Client: The target is Protein C10 from Anaeramoeba flamelloides, possibly just one domain of it: MTQIPELSEEKALEAIKEVIAQFDLTENEEKMKVAKEEAGSDLQKMLQIVMPVAIEIQKPIAKKYGFTEDQLGLTQFTMAIKKWEATNEEIKKYGNQLKAKYMPKMN

The starting binder is this nanobody: QVQLVESGGGLVQAGDSLRLSCAASGRTSSGYTAGWFRQALGKEREFVAVIHALLDFTYYTDSVKGRFTISRDNAKNTVYLQMNSLKPEDTAVYYCARGDNEFITNVSNEDKYDYWGQGTQVTVSS

The two are predicted to dock like this:
């Protein structure tokens, strides 16, 4: 019944750029750094400590683009962007940058 | 709505391998969190493995790390559990589960998963 919101290719590119820009803000970089330091290389801790911080950073952007401001809306927002990665190399590039924001420290 | 159907279970001997499949049908497309749980006779159902489609994270319960691998085939809308070096302790009914929420933080909490299969029996003899 209810349609999952969609994004055009142009809007998807705008959205992912805006998400990356939010992660690059000094305050948000510090929040992510602290969370990653606490989680270390433990993937269970990454899910419990890092992911909640990343979720809060992204929720306002998802709302701006018409998705609900909760984890379901953020999931749908992320999927609406990701579908363009197969045919748009620039979106794929930013998608990889976003994925790297979540990853625990390696090395 | 989404329906999940497990297959690939059976009776094998210790040391053998099995691959479980979980095919999804319905409106939900690829890219959602999928997991496997198992329930041995007389025990509570327990978490086995999870894969986060968008983040490519996989996570396993300690007793299966290095032996089990979760994966997915988005074209077939199917999630797999490759089980190698099986032990009698792995005997259980295996259930697949999926959630609409990619950002599940407590992967062992069954309430976070929206869809469940009927289960497939895996029996590992000595």
């Amino acid at each position: 019944m209810t349609q999952i919101p969609e994004l055009s290719e142009e809007k998807a590119l705008e959205a992912i750029k805006e998400v990356i820009a939010q992660f690059d803000l000094t305050e948000n970089e510090e929040k992510m750094k602290v969370a990653k330091e606490e989680a270390g290389s433990d993937l269970q801790k990454m899910l419990q400590i890092v992911m909640p911080v990343a979720i809060e950073i992204q929720k306002p952007i998802a709302k701006k683009y018409g998705f609900t401001e909760d984890q379901l809306g953020l999931t749908q927002f992320t999927m609406a962007i990701k579908k363009w990665e197969a045919t748009n190399e620039e979106i794929k590039k930013y998608g990889n940058q976003l994925k790297a924001k979540y990853m625990p420290k390696m090395n | 709505q989404v329906q999940l159907v497990e297959s690939g279970g059976g009776l094998v001997q210790a040391g053998d391998s099995l691959r479980l499949s979980c095919a999804a049908s319905g409106r939900t497309s690829s890219g959602y969190t999928a997991g496997w749980f198992r329930q041995a006779l007389g025990k509570e159902r327990e978490f086995v493995a999870v894969i986060h489609a968008l983040l490519d994270f996989t996570y396993y319960t300690d007793s299966v790390k290095g032996r089990f691998t979760i994966s997915r085939d988005n074209a077939k809308n199917t999630v797999y559990l490759q089980m190698n070096s099986l032990k009698p302790e792995d005997t259980a009914v295996y259930y697949c589960a999926r959630g609409d929420n990619e950002f599940i933080t407590n992967v062992s909490n069954e309430d976070k998963y929206d869809y469940w299969g009927q289960g497939t029996q895996v029996t590992v003899s000595s």

What is the site like?

Consultant: It is mostly helical. Hydrophobic target residues, including L43, L47, M51, I55, M79, Y102 and M103, mix with polar ones such as Q71, T75, T78 and K99. Numbering is sequential along each chain, with no antibody scheme. All structures and outcomes here come from comparing computed models, not from measurement. Each candidate is judged against the parent sequence, the best design so far.

Client: Does G31A, in CDR1, improve or worsen binding?

Consultant: It is predicted to improve it, and becomes the parent sequence. The starting nanobody has no reliable placement on the target, whereas this one settles with A31 grazing target T75 and M79. So light a contact suggests that alanine may also help by restricting the loop's flexibility.

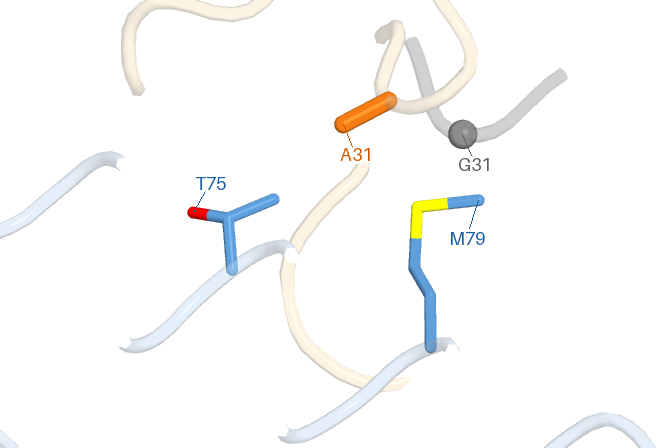
G31A near target T75 and M79, with the old binder overlaid on the new pose; old side chains are gray, new ones orange and target residues blue. Dashes in these pictures mark polar contacts in a single prediction; the discussion ignores those that don't recur across predictions.

Client: What do L55Q, N101S and I104V together do to affinity?

Consultant: They reduce predicted affinity, and the binding mode becomes uncertain. In the parent sequence, CDR2's L55 rests against target T78, L98, K99 and Y102. In CDR3, N101 has no stable contact and I104 only brushes target L47. A polar glutamine in a largely greasy spot is a plausible cause, but the substitutions cannot be separated.

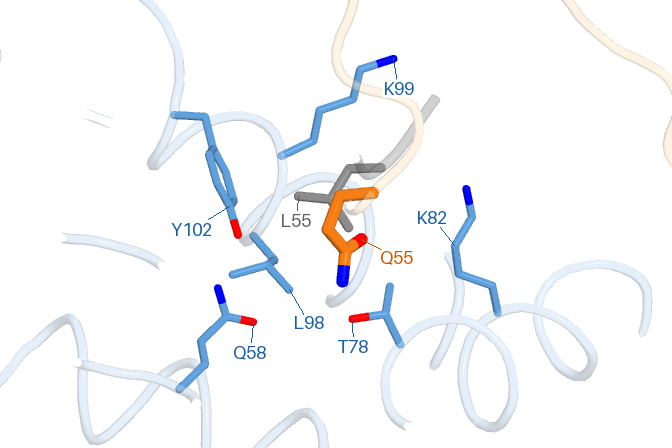
L55Q with target T78, L98, K99 and Y102.

Client: True or false: L54P changes binding very little.

Consultant: False; modelled binding deteriorates sharply, with no dependable pose. The binder's L54 lies against target M51 and Y102. Proline probably gives up that hydrophobic reach while forcing a different shape on CDR2.

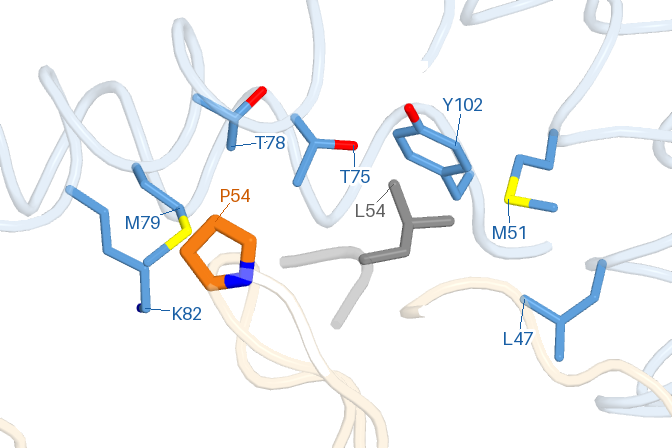
L54P overlaid on the parent's pose, near target M51 and Y102.

Client: Is N106Y deleterious to binding?

Consultant: Yes, it is predicted to be, and the model no longer places the nanobody reliably. N106, in CDR3, only skims target Q44, so lost contacts explain little. A bulky ring may fit poorly at this polar edge.

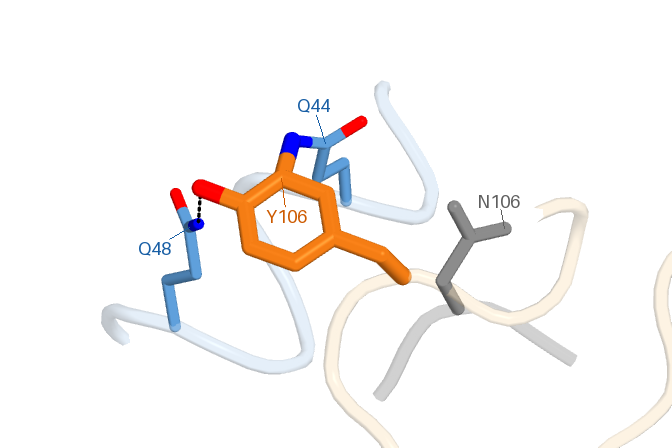
N106Y beside target Q44 and Q48.

Client: What's the likely effect of H52M, F57E and T105W?

Consultant: Likely a large loss in binding, with no settled pose. The binder's H52 contacts target L47, its T105 contacts target L47 and Q48, and its F57 nestles among target L43, M46, K99, Y102 and M103. Charge in that hydrophobic patch or tryptophan's bulk could each be costly, though neither is tested alone.

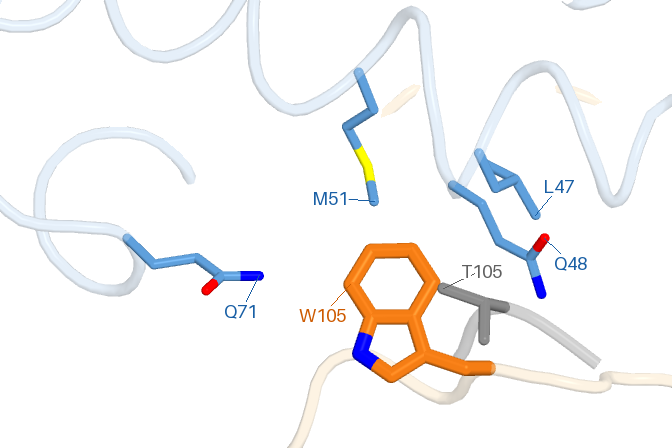
T105W overlaid on the parent's pose, near target L47, Q48 and M51.

Client: How do T28V, L54F and F57L change binding?

Consultant: They erode predicted binding and leave the pose in doubt. T28, in CDR1, has no lasting contact. The other two keep CDR2 hydrophobic but enlarge the side chain facing target M51 and shrink the one facing target L43 and M46. That suggests shape matters as well as greasiness.

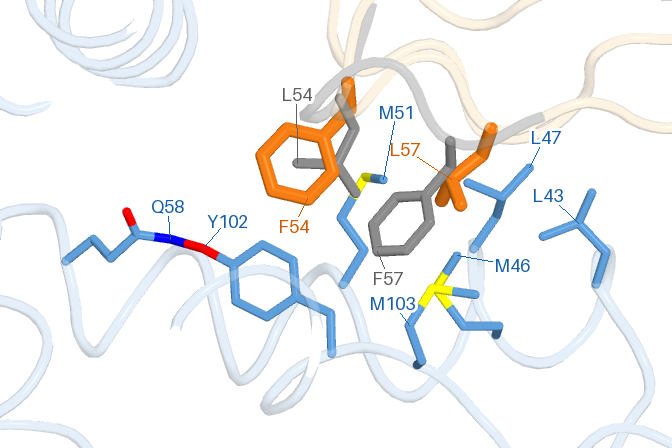
F57L and L54F with target L43, M46, M51, Y102 and M103.

Client: Do S30V, V50Y and L55K improve or worsen binding?

Consultant: They worsen it greatly in the prediction, and no convincing pose remains. The binder's S30 grazes target M79, while its V50 has no stable target contact. Lysine at 55 would bring positive charge near target K99, and tyrosine at 50 might crowd the nanobody's own loops. Either could contribute.

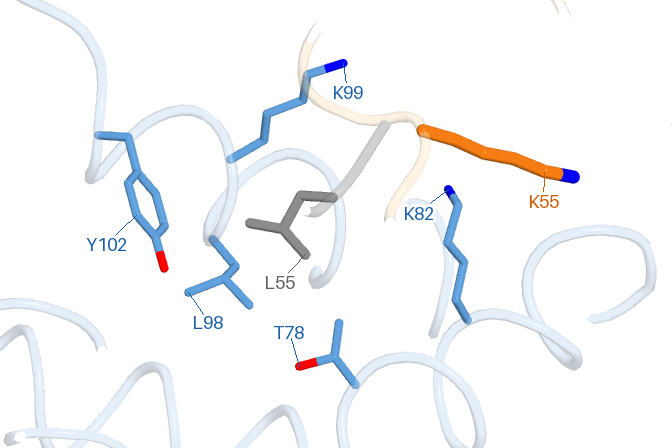
L55K overlaid on the parent's pose, near target L98, K99 and Y102.

Client: What does L55R alone do to affinity?

Consultant: It reduces computed affinity, again without a trustworthy pose. This time position 55 is isolated. I infer that its packing against target L98 and Y102, beside positive K99, suits a nonpolar side chain, which also fits the glutamine and lysine candidates.

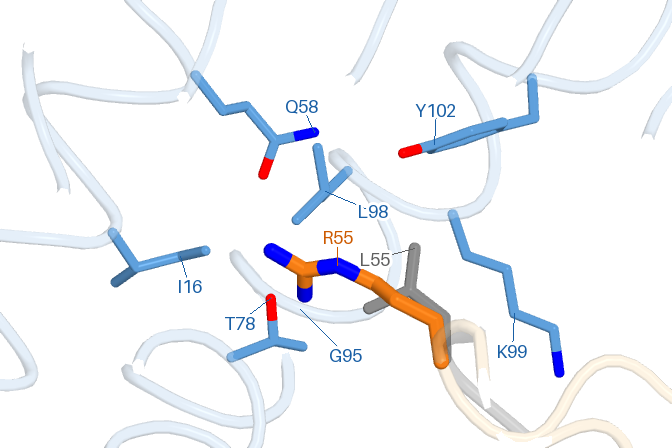
L55R overlaid on the parent's pose, near target T78, L98, K99 and Y102.

Client: True or false: L55V, E102A and F103Y together make little difference.

Consultant: False; predicted binding improves, and all three enter the parent sequence. The pose shifts. In CDR3, F103 lies against target M51, I55 and Q71; Y103 keeps the first two, adds target L74 and T75, and hydrogen-bonds to target T78. Where E102 has no stable contact, A102 meets target T75 and forms a backbone hydrogen bond with it. V55 now rests on target Y102 and M103.

Elsewhere, the binder's D56 gains a salt bridge to target K99, N101 a hydrogen bond to target Q71, and F57 contact with target L47, while L54 leaves target M51. Tyrosine's ring and hydroxyl seem well suited to this mixed surface, but the credit belongs to the set.

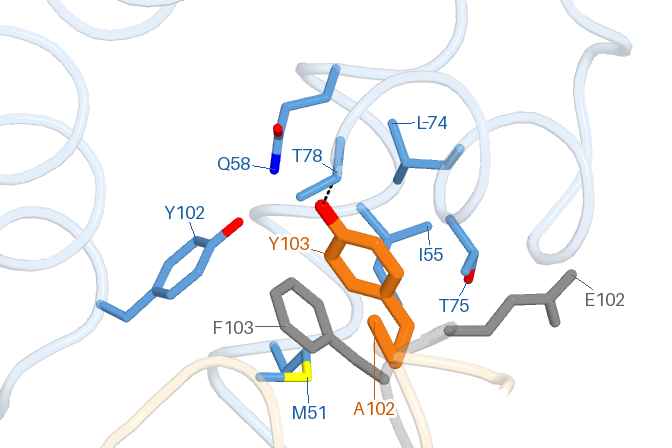
F103Y and E102A with target M51, I55, L74, T75 and T78, the old binder overlaid on the new pose.

Client: Is A102V deleterious?

Consultant: No, it looks neutral in the model, and alanine stays. Valine still touches target T75 but lacks the backbone hydrogen bond, so that bond appears dispensable, or the extra packing makes up for it.

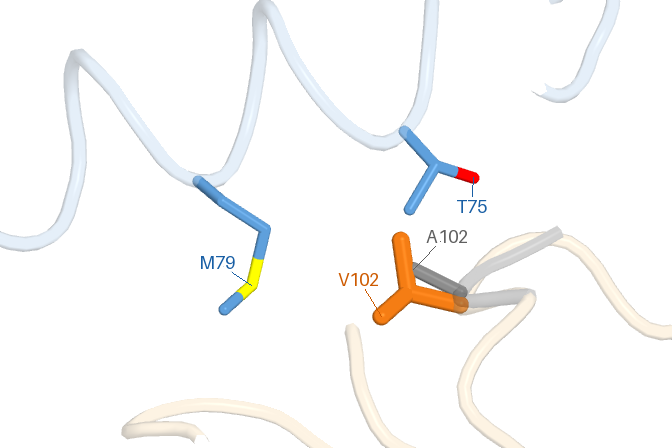
A102V beside target T75 and M79.

Client: What's the likely effect of L54F by itself?

Consultant: Likely a loss in binding. Here the binder's leucine contacts target Y102, and phenylalanine reaches target T78 and L98 as well. The contacts don't explain the loss; the rigid ring may simply fit less comfortably.

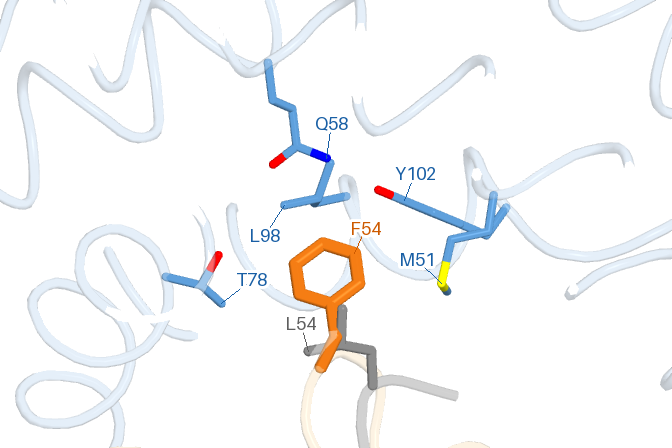
L54F with target T78, L98 and Y102.

Client: How does Y103Q change binding?

Consultant: It erodes predicted binding severely, and the pose becomes unreliable. Glutamine can hydrogen-bond, but it cannot supply the broad face that tyrosine lays against target M51, I55, L74 and T75. The ring appears to be an anchor.

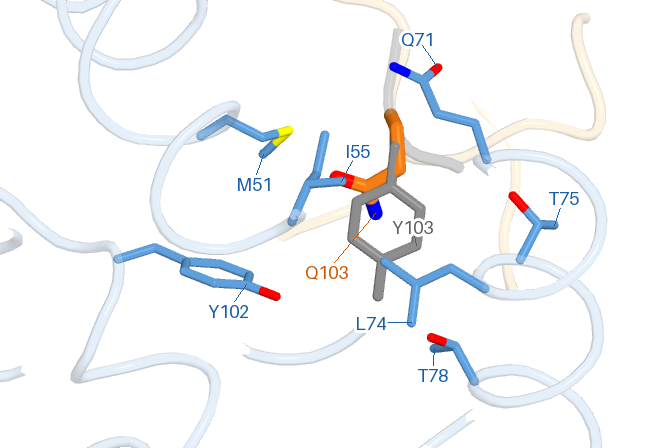
Y103Q overlaid on the parent's pose, near target M51, I55, L74, T75 and T78.

Client: Does D114Q improve or worsen binding?

Consultant: Neither; the prediction is about the same, so D114 stays. Neither side chain holds a contact with the target from this part of CDR3, which probably explains why the charge matters little.

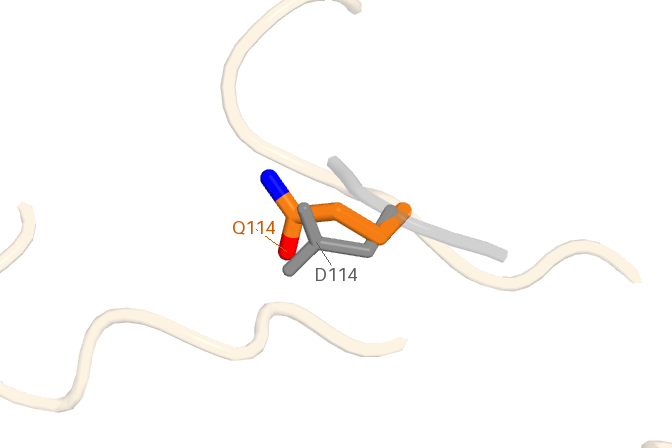
D114Q, with no target residue close enough to draw.

Client: What does S29G do to affinity?

Consultant: It leaves predicted affinity essentially alone, and serine is kept. Glycine gives up this CDR1 position's contact with target M79, so that contact seems to contribute little.

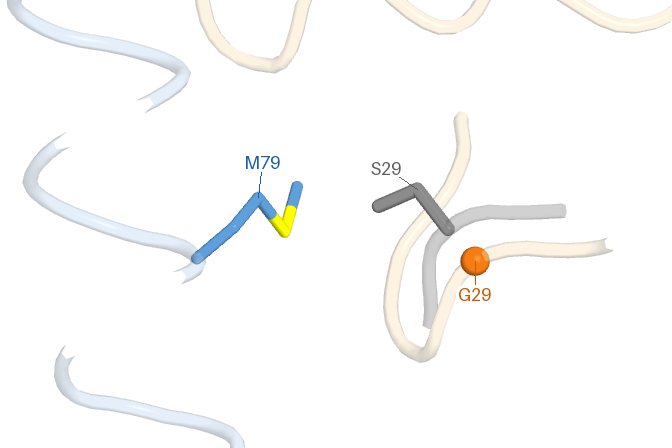
S29G near target M79.

Client: True or false: V55F, F57Y and K112E together barely change binding.

Consultant: False; modelled binding improves, and this becomes the parent sequence. V55 touches target Y102 and M103, whereas F55 spreads over target L98, K99 and Y102. Y57 keeps phenylalanine's contacts with target L43, M46 and M103, though not L47. Binder position 112 stays clear of the target with either charge. L54 regains target M51, and the salt bridge from D56 to target K99 disappears. Fuller aromatic packing may outweigh that loss, although no single substitution can be credited.

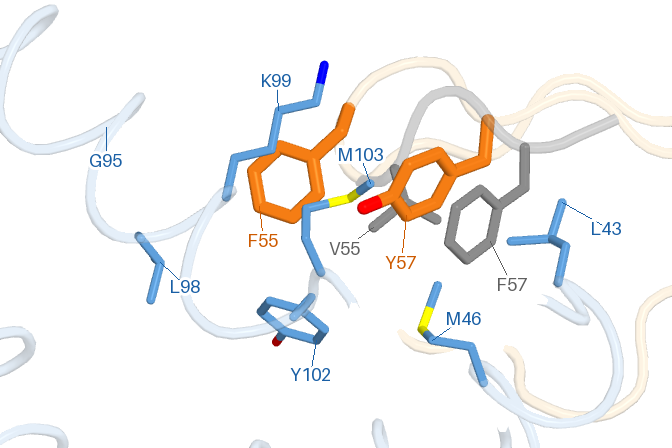
F57Y and V55F with target L43, M46, L98, K99, Y102 and M103.

Client: Is the combination of G99S, A102P and T105S deleterious?

Consultant: Yes, strongly so in the prediction. The binder's T105 sits snugly on target L47, M51 and P52, but serine, lacking the methyl group, only brushes target L47, Q48 and M51. P102 keeps contact with target T75 without the backbone hydrogen bond, binder position 99 makes no stable contact either way, and Y103 gains target Q71. Since valine at 102 loses the same bond harmlessly, I suspect looser packing at 105 or a distorted CDR3 backbone.

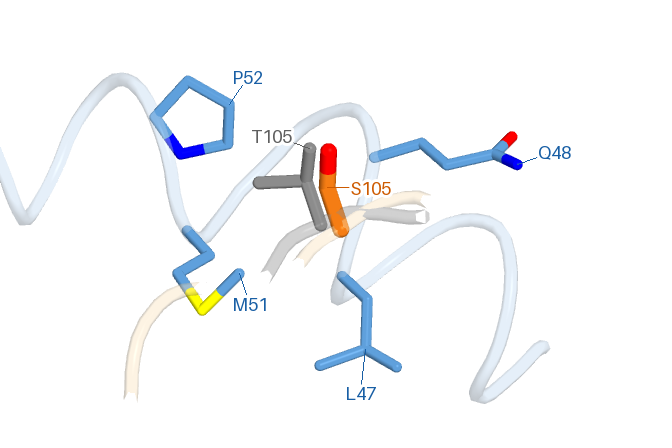
T105S with target L47, Q48, M51 and P52.

Client: What's the likely effect of H52N?

Consultant: Likely a gain in binding, and it is carried forward. Histidine leans on target L47 and M51, while asparagine has no stable target contact. Around it, the binder's Y57 picks up target L47, Y103 adds a backbone hydrogen bond to target Q71, and L54 trades target M51 for T78. F55 loses target L98 and K99. The smaller residue may let its neighbors settle better.

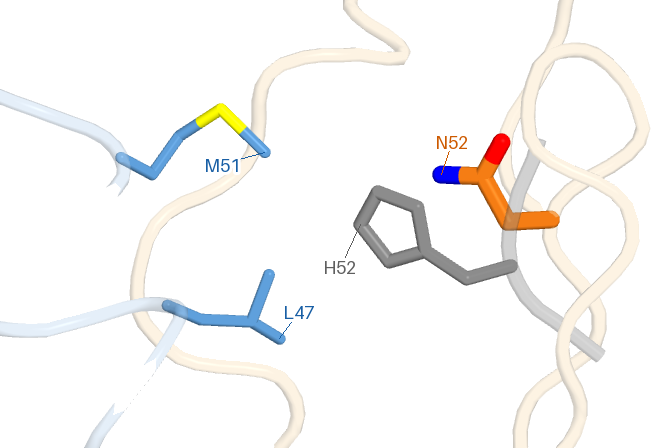
H52N near target L47 and M51.

Client: How do Y57D, Y59F and T105I change binding?

Consultant: They erode predicted binding heavily, leaving no reliable pose. The binder's Y57 covers target L43, L47, M103 and M106, its Y59 touches target L43, and its T105 meets target M51 and P52. Aspartate in place of a ring on that hydrophobic patch is the leading suspect, echoing the F57E candidate, but both also alter position 105.

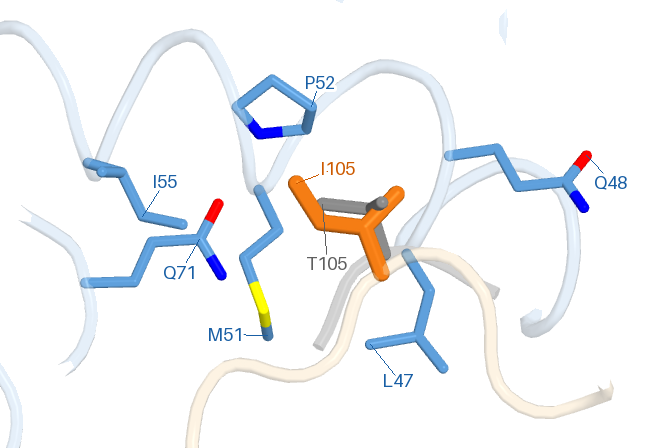
T105I overlaid on the parent's pose, near target L47, M51 and P52.

Client: Which design is best overall?

Consultant: The H52N candidate, with a confidently modelled interface and far better predicted binding than the start. It carries G31A, H52N, L55F, F57Y, E102A, F103Y and K112E: QVQLVESGGGLVQAGDSLRLSCAASGRTSSAYTAGWFRQALGKEREFVAVINALFDYTYYTDSVKGRFTISRDNAKNTVYLQMNSLKPEDTAVYYCARGDNAYITNVSNEDEYDYWGQGTQVTVSS

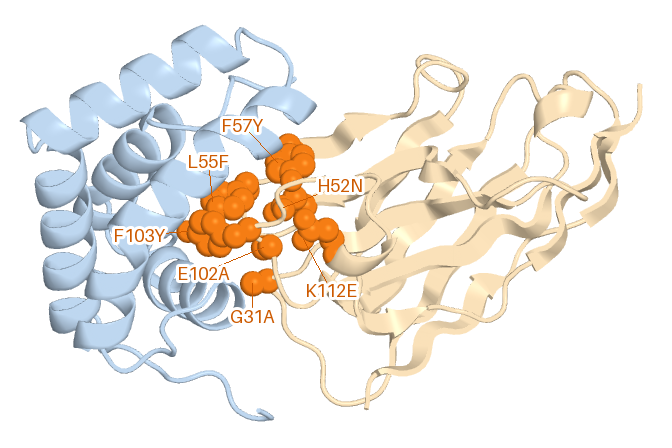
The final complex, target pale blue and binder pale orange, with side chains that differ from the start as orange spheres.

Client: So what does this target want from a binder?

Consultant: The predictions favor aromatic packing from two loops. In CDR3, Y103 lies across target M51, I55, L74 and T75, with hydrogen bonds to target Q71 and T78. Beside it they favor alanine or valine at 102 against target T75, and threonine at 105 against target M51 and P52.

In CDR2, they favor a ring at 57 over target L43, L47, M103 and M106, with Y59 alongside, and a nonpolar residue at 55 against target Y102 and M103. Leucine suits 54, by target T78 and M79, and asparagine is preferred to histidine at 52. In CDR1, alanine beats glycine at 31, next to target M79.

The predictions argue against proline or phenylalanine at binder position 54, arginine at 55, glutamine at 103 and tyrosine at 106. Acidic residues at 57, lysine or glutamine at 55, and replacements for T105 also look unfavorable, though that evidence comes only from combined substitutions.